The surface this nanobody covers on its target, an 8-oxo-dGTP diphosphatase from Acidobacteriota, takes in a glutamate-rich helix, strands bearing both charged and hydrophobic side chains, and the loops around them. Structures and the direction of every change in binding come from computation, and no measurement has confirmed them.

Target sequence: MREEPQDRVDIALAIPYRDGRFLVARRAEGLHLAGHWEFPGGKVEPGEEPAVAARRELTEETGLIAGELEPLVVVLHDYTEAPLRFHVFVARDPGGDVSMDSTREHKWLALEELKTLPMPAANAQMLRALRWRVGGR

Starting nanobody: QVQLVESGGGLVQAEGSLRLSCLVSGDIDPYYTLGWYRQAPGKQREFVARIKDNGSIRYADSVRGRFTISKDNSKKTLYLQMGSLQPEDTAVYYCRLDLGAVYWGQGTQVTVSS

A model of the two together, with the target as the first chain:
Amino acid sequence: MREEPQDRVDIALAIPYRDGRFLVARRAEGLHLAGHWEFPGGKVEPGEEPAVAARRELTEETGLIAGELEPLVVVLHDYTEAPLRFHVFVARDPGGDVSMDSTREHKWLALEELKTLPMPAANAQMLRALRWRVGGR
Amino acid sequence: QVQLVESGGGLVQAEGSLRLSCLVSGDIDPYYTLGWYRQAPGKQREFVARIKDNGSIRYADSVRGRFTISKDNSKKTLYLQMGSLQPEDTAVYYCRLDLGAVYWGQGTQVTVSS
Repeated sequence: MREEPQDRVDIALAIPYRDGRFLVARRAEGLHLAGHWEFPGGKVEPGEEPAVAARRELTEETGLIAGELEPLVVVLHDYTEAPLRFHVFVARDPGGDVSMDSTREHKWLALEELKTLPMPAANAQMLRALRWRVGGR
Repeated sequence: QVQLVESGGGLVQAEGSLRLSCLVSGDIDPYYTLGWYRQAPGKQREFVARIKDNGSIRYADSVRGRFTISKDNSKKTLYLQMGSLQPEDTAVYYCRLDLGAVYWGQGTQVTVSS
């Protein structure tokens, strides 16, 4: 019998959506998932709500400013000894322009273009959720 | 078990430079964040800079433009290059690793004289 999920590391993602395109950034060289593309986000801090974390991480990573975040999906994914829970949100029409302290490559891509990128396995569920959200309008 | 060992602190004159190092030992899962924090006497520990496993970097406003955070994955070492140092940068500097659980180093003293 499998026990129900152990304590998971909570990750919050904010998917910026502007003019039919989504912002993705490429992971740095040399470690886990190097060269893969991902949505902005990071760990939820102790006592922090996932939506608050998503907004904070979006601005910290990209300089973009979100208003209300739209919940998209919760994704469970187990890497080695780091069981994760992704709280995924959409940030529609975020304010500002992308400005990063790092030199990470980033792009605004349409959904069909995202499907061709090397992305972490957990992102497959996120892309499916995005298709329903955008396609089922 | 994860361990963090800082080095590179010392006494330097104002406008000088120092490079801090933090050696990380142990296994590290994805989605980690490495950072530098500092604590001056009688003050709370404050954020300086962090770099995520994905390469994303952030600086505190007080150090942006003067300090540069970087990492060398092959040496498992985090760096903080500190330039244009001022007396208010005097503090114990701590390396921090966030894997879900949080790990701190023992700290390294930086003293900037006028």

Residues are numbered sequentially along each chain, without an antibody numbering scheme. All substitutions are in the binder. Each variant is built on and compared with the incumbent, the best design so far, which stays in place unless a variant scores above it.

What happens with Y32D + S56R, in CDR1 and CDR2? The variant scores below the starting design. Binder Tyr32 originally rests on target Leu31, and binder Ser56 on target Glu61. Aspartate is a poor partner for leucine, and arginine may be too long for position 56, but without a reliable pose these remain guesses.

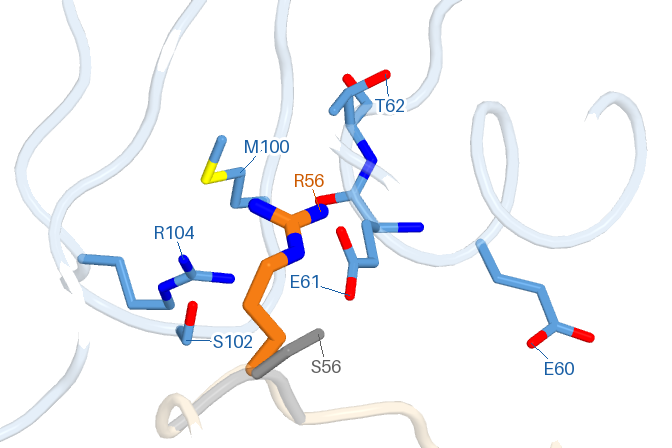
S56R, laid onto the earlier design's pose near target Glu60, Glu61 and Arg104, with the old side chain gray, the new one orange and target residues blue. Throughout, dashed lines are the polar contacts of just the one model drawn; the text follows the consensus of the predictions, so the two can differ.

How does N54Y + L99Q, in CDR2 and CDR3, fare? The pair is predicted to be deleterious. Binder Asn54 sits against target Arg27 and Arg104 and hydrogen-bonds to Glu38, while binder Leu99 only grazes target Lys43. A bulky ring may fit that polar site badly, though the variant's placement is too uncertain to tell.

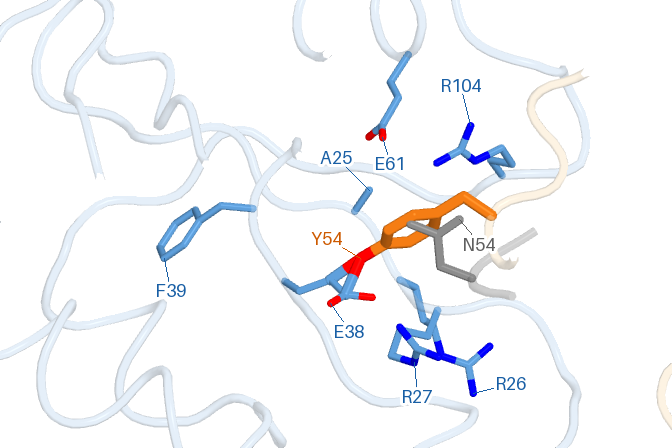
N54Y, with target Arg27, Glu38, Glu61 and Arg104.

What about P30F + D53S, in CDR1 and CDR2? This variant scores below the incumbent. Binder Pro30 lies against target His32, and binder Asp53 forms a salt bridge with target Arg27. Serine cannot supply that charge, a plausible cost, but no dependable pose emerges and neither substitution is isolated.

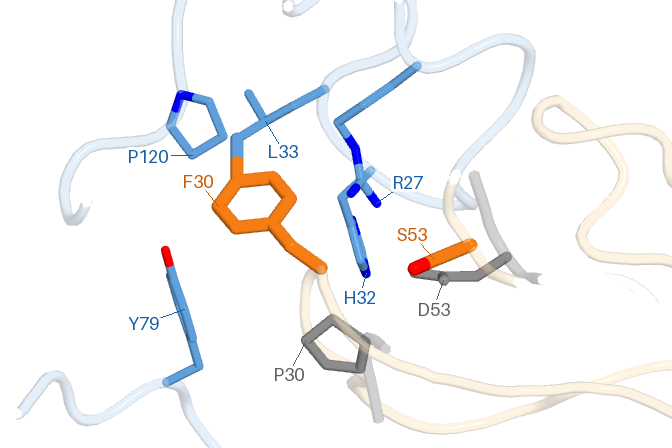
P30F + D53S, with target Arg27, His32, Leu33 and Tyr79.

What does N54R do by itself in CDR2? It scores far above the starting design and becomes the incumbent. Where asparagine hydrogen-bonds to target Glu38, arginine forms salt bridges with both Glu38 and Glu61 and hydrogen-bonds to the backbone of Phe39 and Gly41. Its long, positive side chain appears to suit this acidic pocket well enough to outweigh the like charges of nearby target Arg27 and Arg104. The pose also shifts: binder Asp29 reaches target Tyr79 and Glu81, while binder Lys52 lets go of target Gly41 and Glu61.

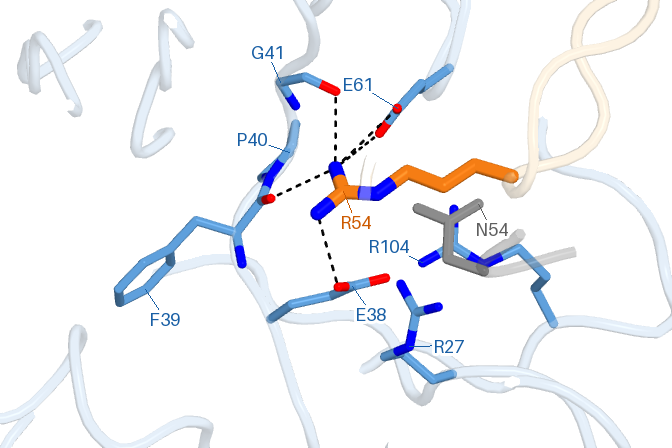
N54R, with target Arg27, Glu38, Phe39, Gly41, Glu61 and Arg104.

How does P30M + S56T, in CDR1 and CDR2, compare? The pair is predicted to be beneficial and is carried forward. Binder Met30 touches the same target residues as the proline it replaces: Arg27, His32 and Tyr79. Binder Thr56 trades serine's hydrogen bond to target Glu60 for packing against Glu60 and Glu61. A flexible methionine or an extra methyl group may improve the fit, but the credit cannot be divided.

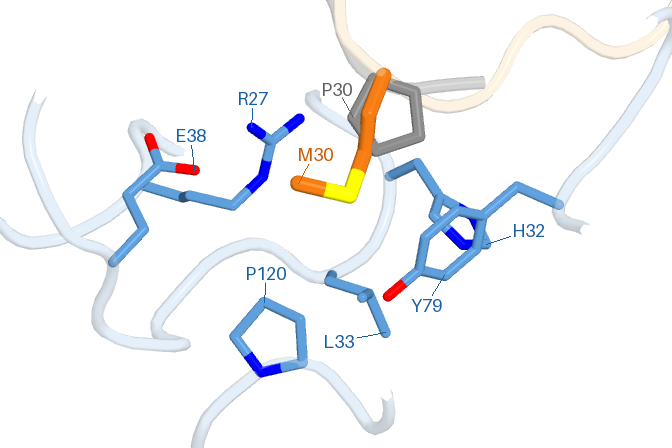
P30M, with target Arg27, His32, Leu33 and Tyr79.

What follows from D29N + R54F, in CDR1 and CDR2? The variant scores below the incumbent. Binder Asp29 hydrogen-bonds to target Thr80, whereas Asn29 merely brushes that loop. Binder Phe54 lies against target Ala25, Glu38, Glu61 and Arg104, but lacks arginine's salt bridges and its bonds to Phe39 and Gly41. Filling the pocket without answering its charge probably costs something, although position 29 may contribute.

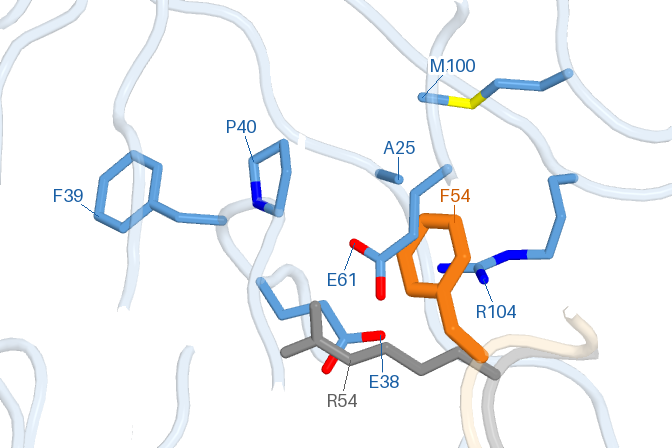
R54F, with target Ala25, Glu38, Glu61 and Arg104.

What is the effect of D29T + L99H, in CDR1 and CDR3? It is predicted to be neutral. Binder Thr29 keeps the contact with target His32 but loses Tyr79 and Thr80, while binder His99 settles against target Glu81, which leucine hardly reaches. Either aspartate's hydrogen bonds matter little or gains elsewhere offset them.

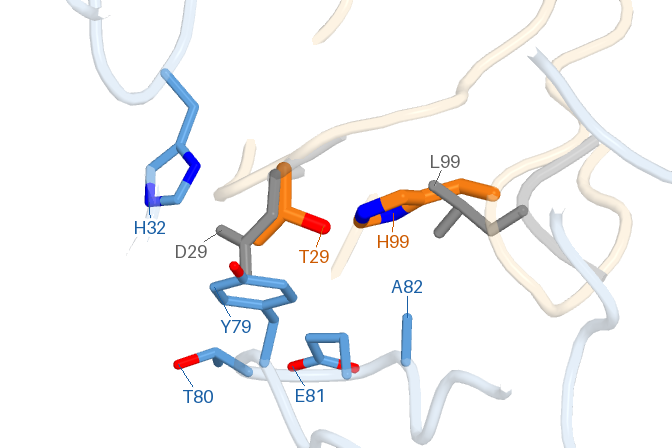
D29T + L99H, with target His32, Tyr79, Thr80 and Glu81.

How does G100I in CDR3 perform? It scores level with the incumbent. Binder Gly100 skims target Val9, and isoleucine reaches Glu81 and Ala82 instead. Target Lys43 exchanges hydrogen bonds with binder Tyr31 and Thr33 for a salt bridge with Asp98 and a bond to the Leu99 backbone, so gains and losses may cancel.

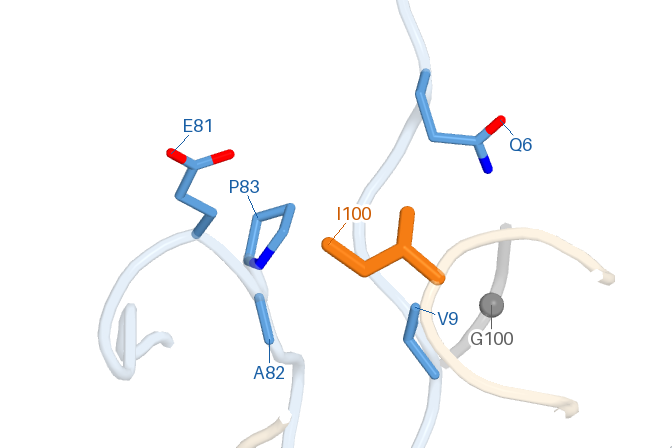
G100I, with target Val9, Glu81 and Ala82.

What happens with M30K + D98R, in CDR1 and CDR3? The variant scores far below the incumbent. Binder Lys30 gains a salt bridge with target Glu38, but loses methionine's contact with His32 and brings positive charge close to Arg27. Binder Arg98 presses against target Lys43, which aspartate only grazes. Repulsion at either site, or both, is the likely cause.

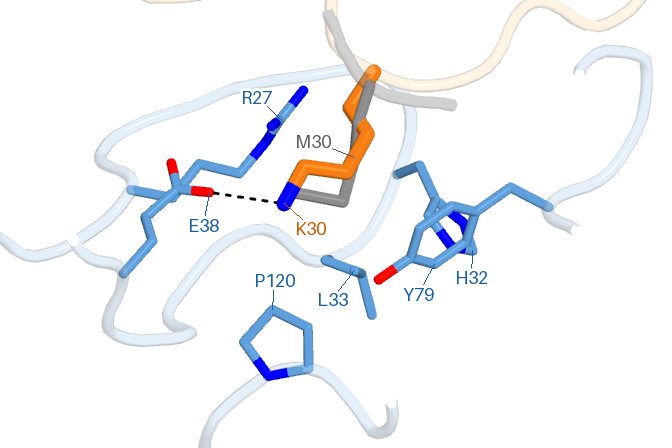
M30K, with target Arg27, His32, Leu33, Glu38 and Tyr79.

What does Y103H at the end of CDR3 do? The substitution is predicted to be neutral. Binder Tyr103 has only a glancing contact with target Glu81, and histidine has no consistent partner, as fits a position at the margin of the interface.

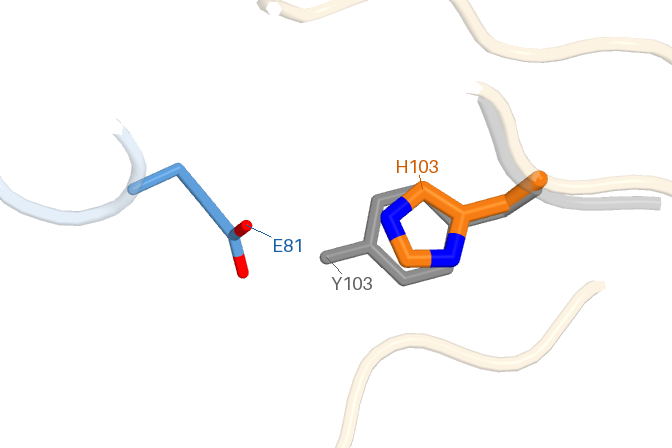
Y103H, with target Glu81.

How does D53N + R58N, both in CDR2, fare? The pair is predicted to be strongly deleterious. In the incumbent, binder Asp53 forms a salt bridge with target Arg27, and binder Arg58 forms one with target Glu60. Uncharged asparagines can make neither, which may explain the drop, though the variant has no trustworthy pose to inspect.

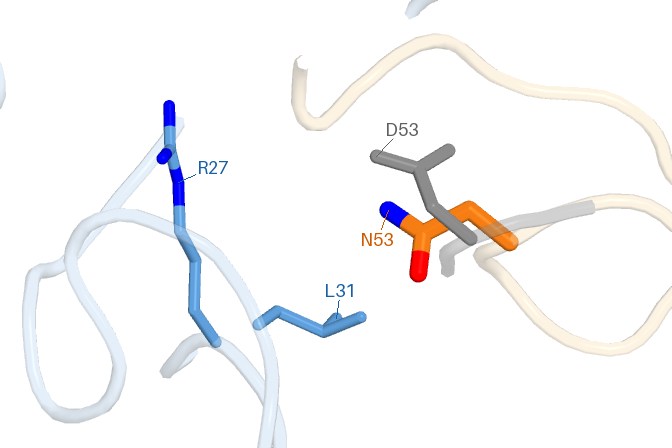
D53N, with target Arg27 and Leu31.

What comes of R54T + G100F, in CDR2 and CDR3? This variant scores below the incumbent. Binder Thr54 hydrogen-bonds to target Glu61 and touches Arg104, but is uncharged and no longer reaches Glu38, Phe39 or Gly41. Binder Phe100 meets target Ala82. Since isoleucine is tolerated at position 100, the loss of arginine is the likelier cause.

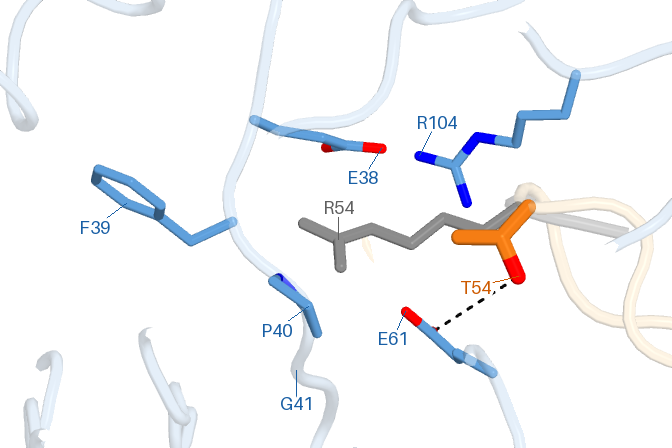
R54T, with target Glu38, Phe39, Gly41, Glu61 and Arg104.

What if R54N alone restores the original CDR2 residue? The variant scores far below the incumbent. Binder Asn54 hydrogen-bonds to target Glu38 and Glu61, and binder Lys52 regains target Gly41 and Glu61, yet this apparently cannot replace arginine's salt bridges and backbone bonds. The single substitution ties the effect to position 54 and suggests that polarity alone is not enough there.

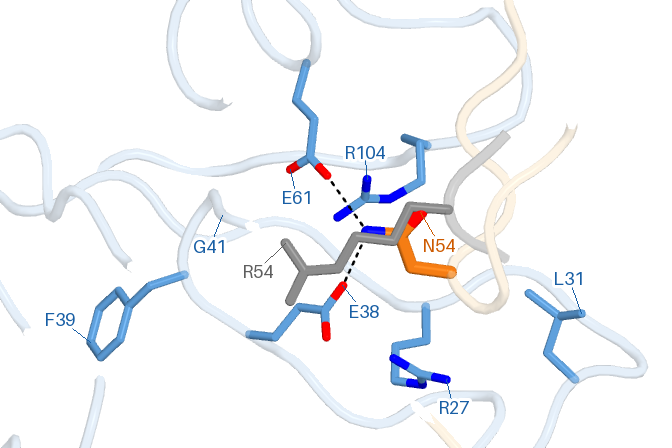
R54N, with target Glu38, Phe39, Gly41, Glu61 and Arg104.

How does D98T + L99G, both in CDR3, compare? It scores about the same as the incumbent. Binder Thr98 turns aspartate's faint contact with target Lys43 into hydrogen bonds, while binder Tyr31 and Thr33 lose theirs to that lysine. Binder Gly99, like leucine, scarcely meets the target. Lys43 seems simply to change partners.

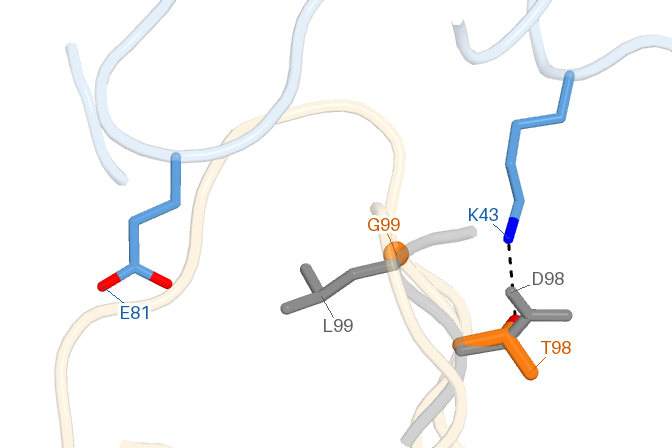
D98T + L99G, with target Lys43 and Glu81.

What is the result of D29L + Y32W, both in CDR1? The pair is predicted to be beneficial and gives a new incumbent. Binder Leu29 keeps target His32 while giving up aspartate's contacts with Tyr79 and Thr80. Binder Trp32 packs against target Leu31, which tyrosine by now only brushes. Binder Met30 moves from target Tyr79 to Pro120, and binder Arg58 loses its salt bridge with target Glu60. Better hydrophobic cover of the target's Leu31–His32 loop may outweigh the lost polar bonds, though neither substitution is tested alone.

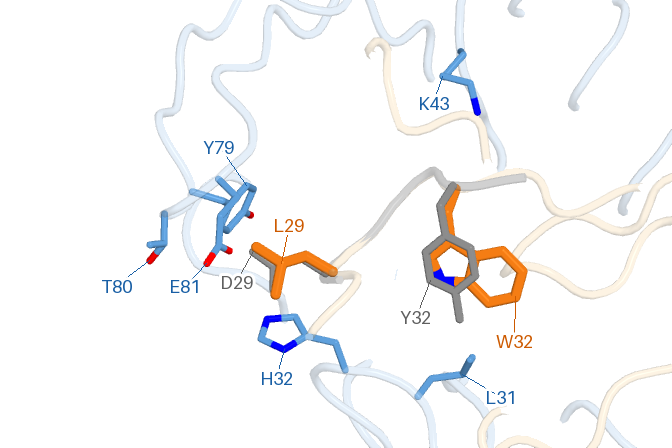
D29L + Y32W, with target Leu31, His32, Tyr79 and Thr80.

What does G100I in CDR3 do on this new background? It is predicted to be neutral. Binder Ile100 reaches target Ala82, where glycine only skims Val9 and Lys43. Target Lys43 again swaps binder Tyr31 and Thr33 for Asp98, and the added bulk brings no evident net gain.

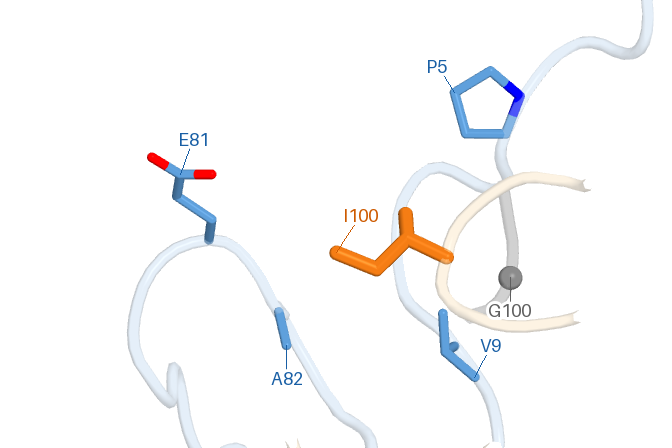
G100I, with target Val9, Glu81 and Ala82.

The best design overall carries D29L + P30M + Y32W + N54R + S56T. It scores far above the start, and its interface is predicted with confidence.

Final nanobody: QVQLVESGGGLVQAEGSLRLSCLVSGDILMYWTLGWYRQAPGKQREFVARIKDRGTIRYADSVRGRFTISKDNSKKTLYLQMGSLQPEDTAVYYCRLDLGAVYWGQGTQVTVSS

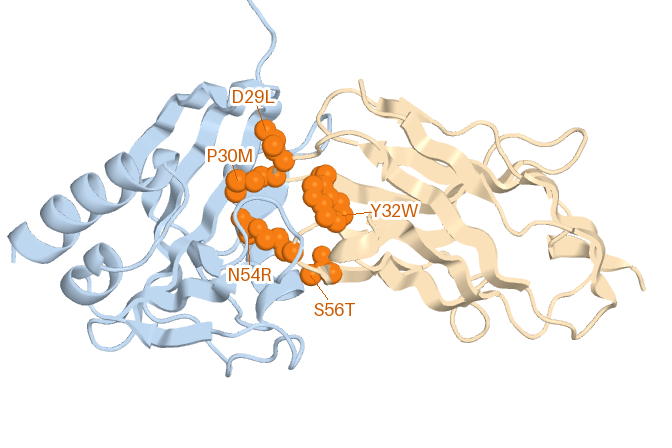
The whole final complex, with the target pale blue, the binder pale orange and side chains that differ from the start as orange spheres.

Above all, the predictions favor arginine at binder position 54, where it pairs with target Glu38 and Glu61 and bonds to the backbone of Phe39 and Gly41. Variants with asparagine, threonine or an aromatic ring there all score lower. Around it, binder Arg50 and Lys52 meet the helix glutamates, Thr56 packs against them, and Asp53 answers target Arg27. Both variants that remove the Asp53 charge score lower, although each has a second substitution.

In CDR1, the predictions favor hydrophobic and aromatic side chains: binder Leu29 and Met30 on target His32, and Trp32 on target Leu31. Binder Tyr31, never varied, covers target Ile11, Leu84 and Phe86. CDR3 tolerates several changes without predicted gain, and target Lys43 accepts various polar partners. The modelled results argue against stripping charges from CDR2, and against putting positive charge at binder positions 30 and 98 together, beside target Arg27 and Lys43.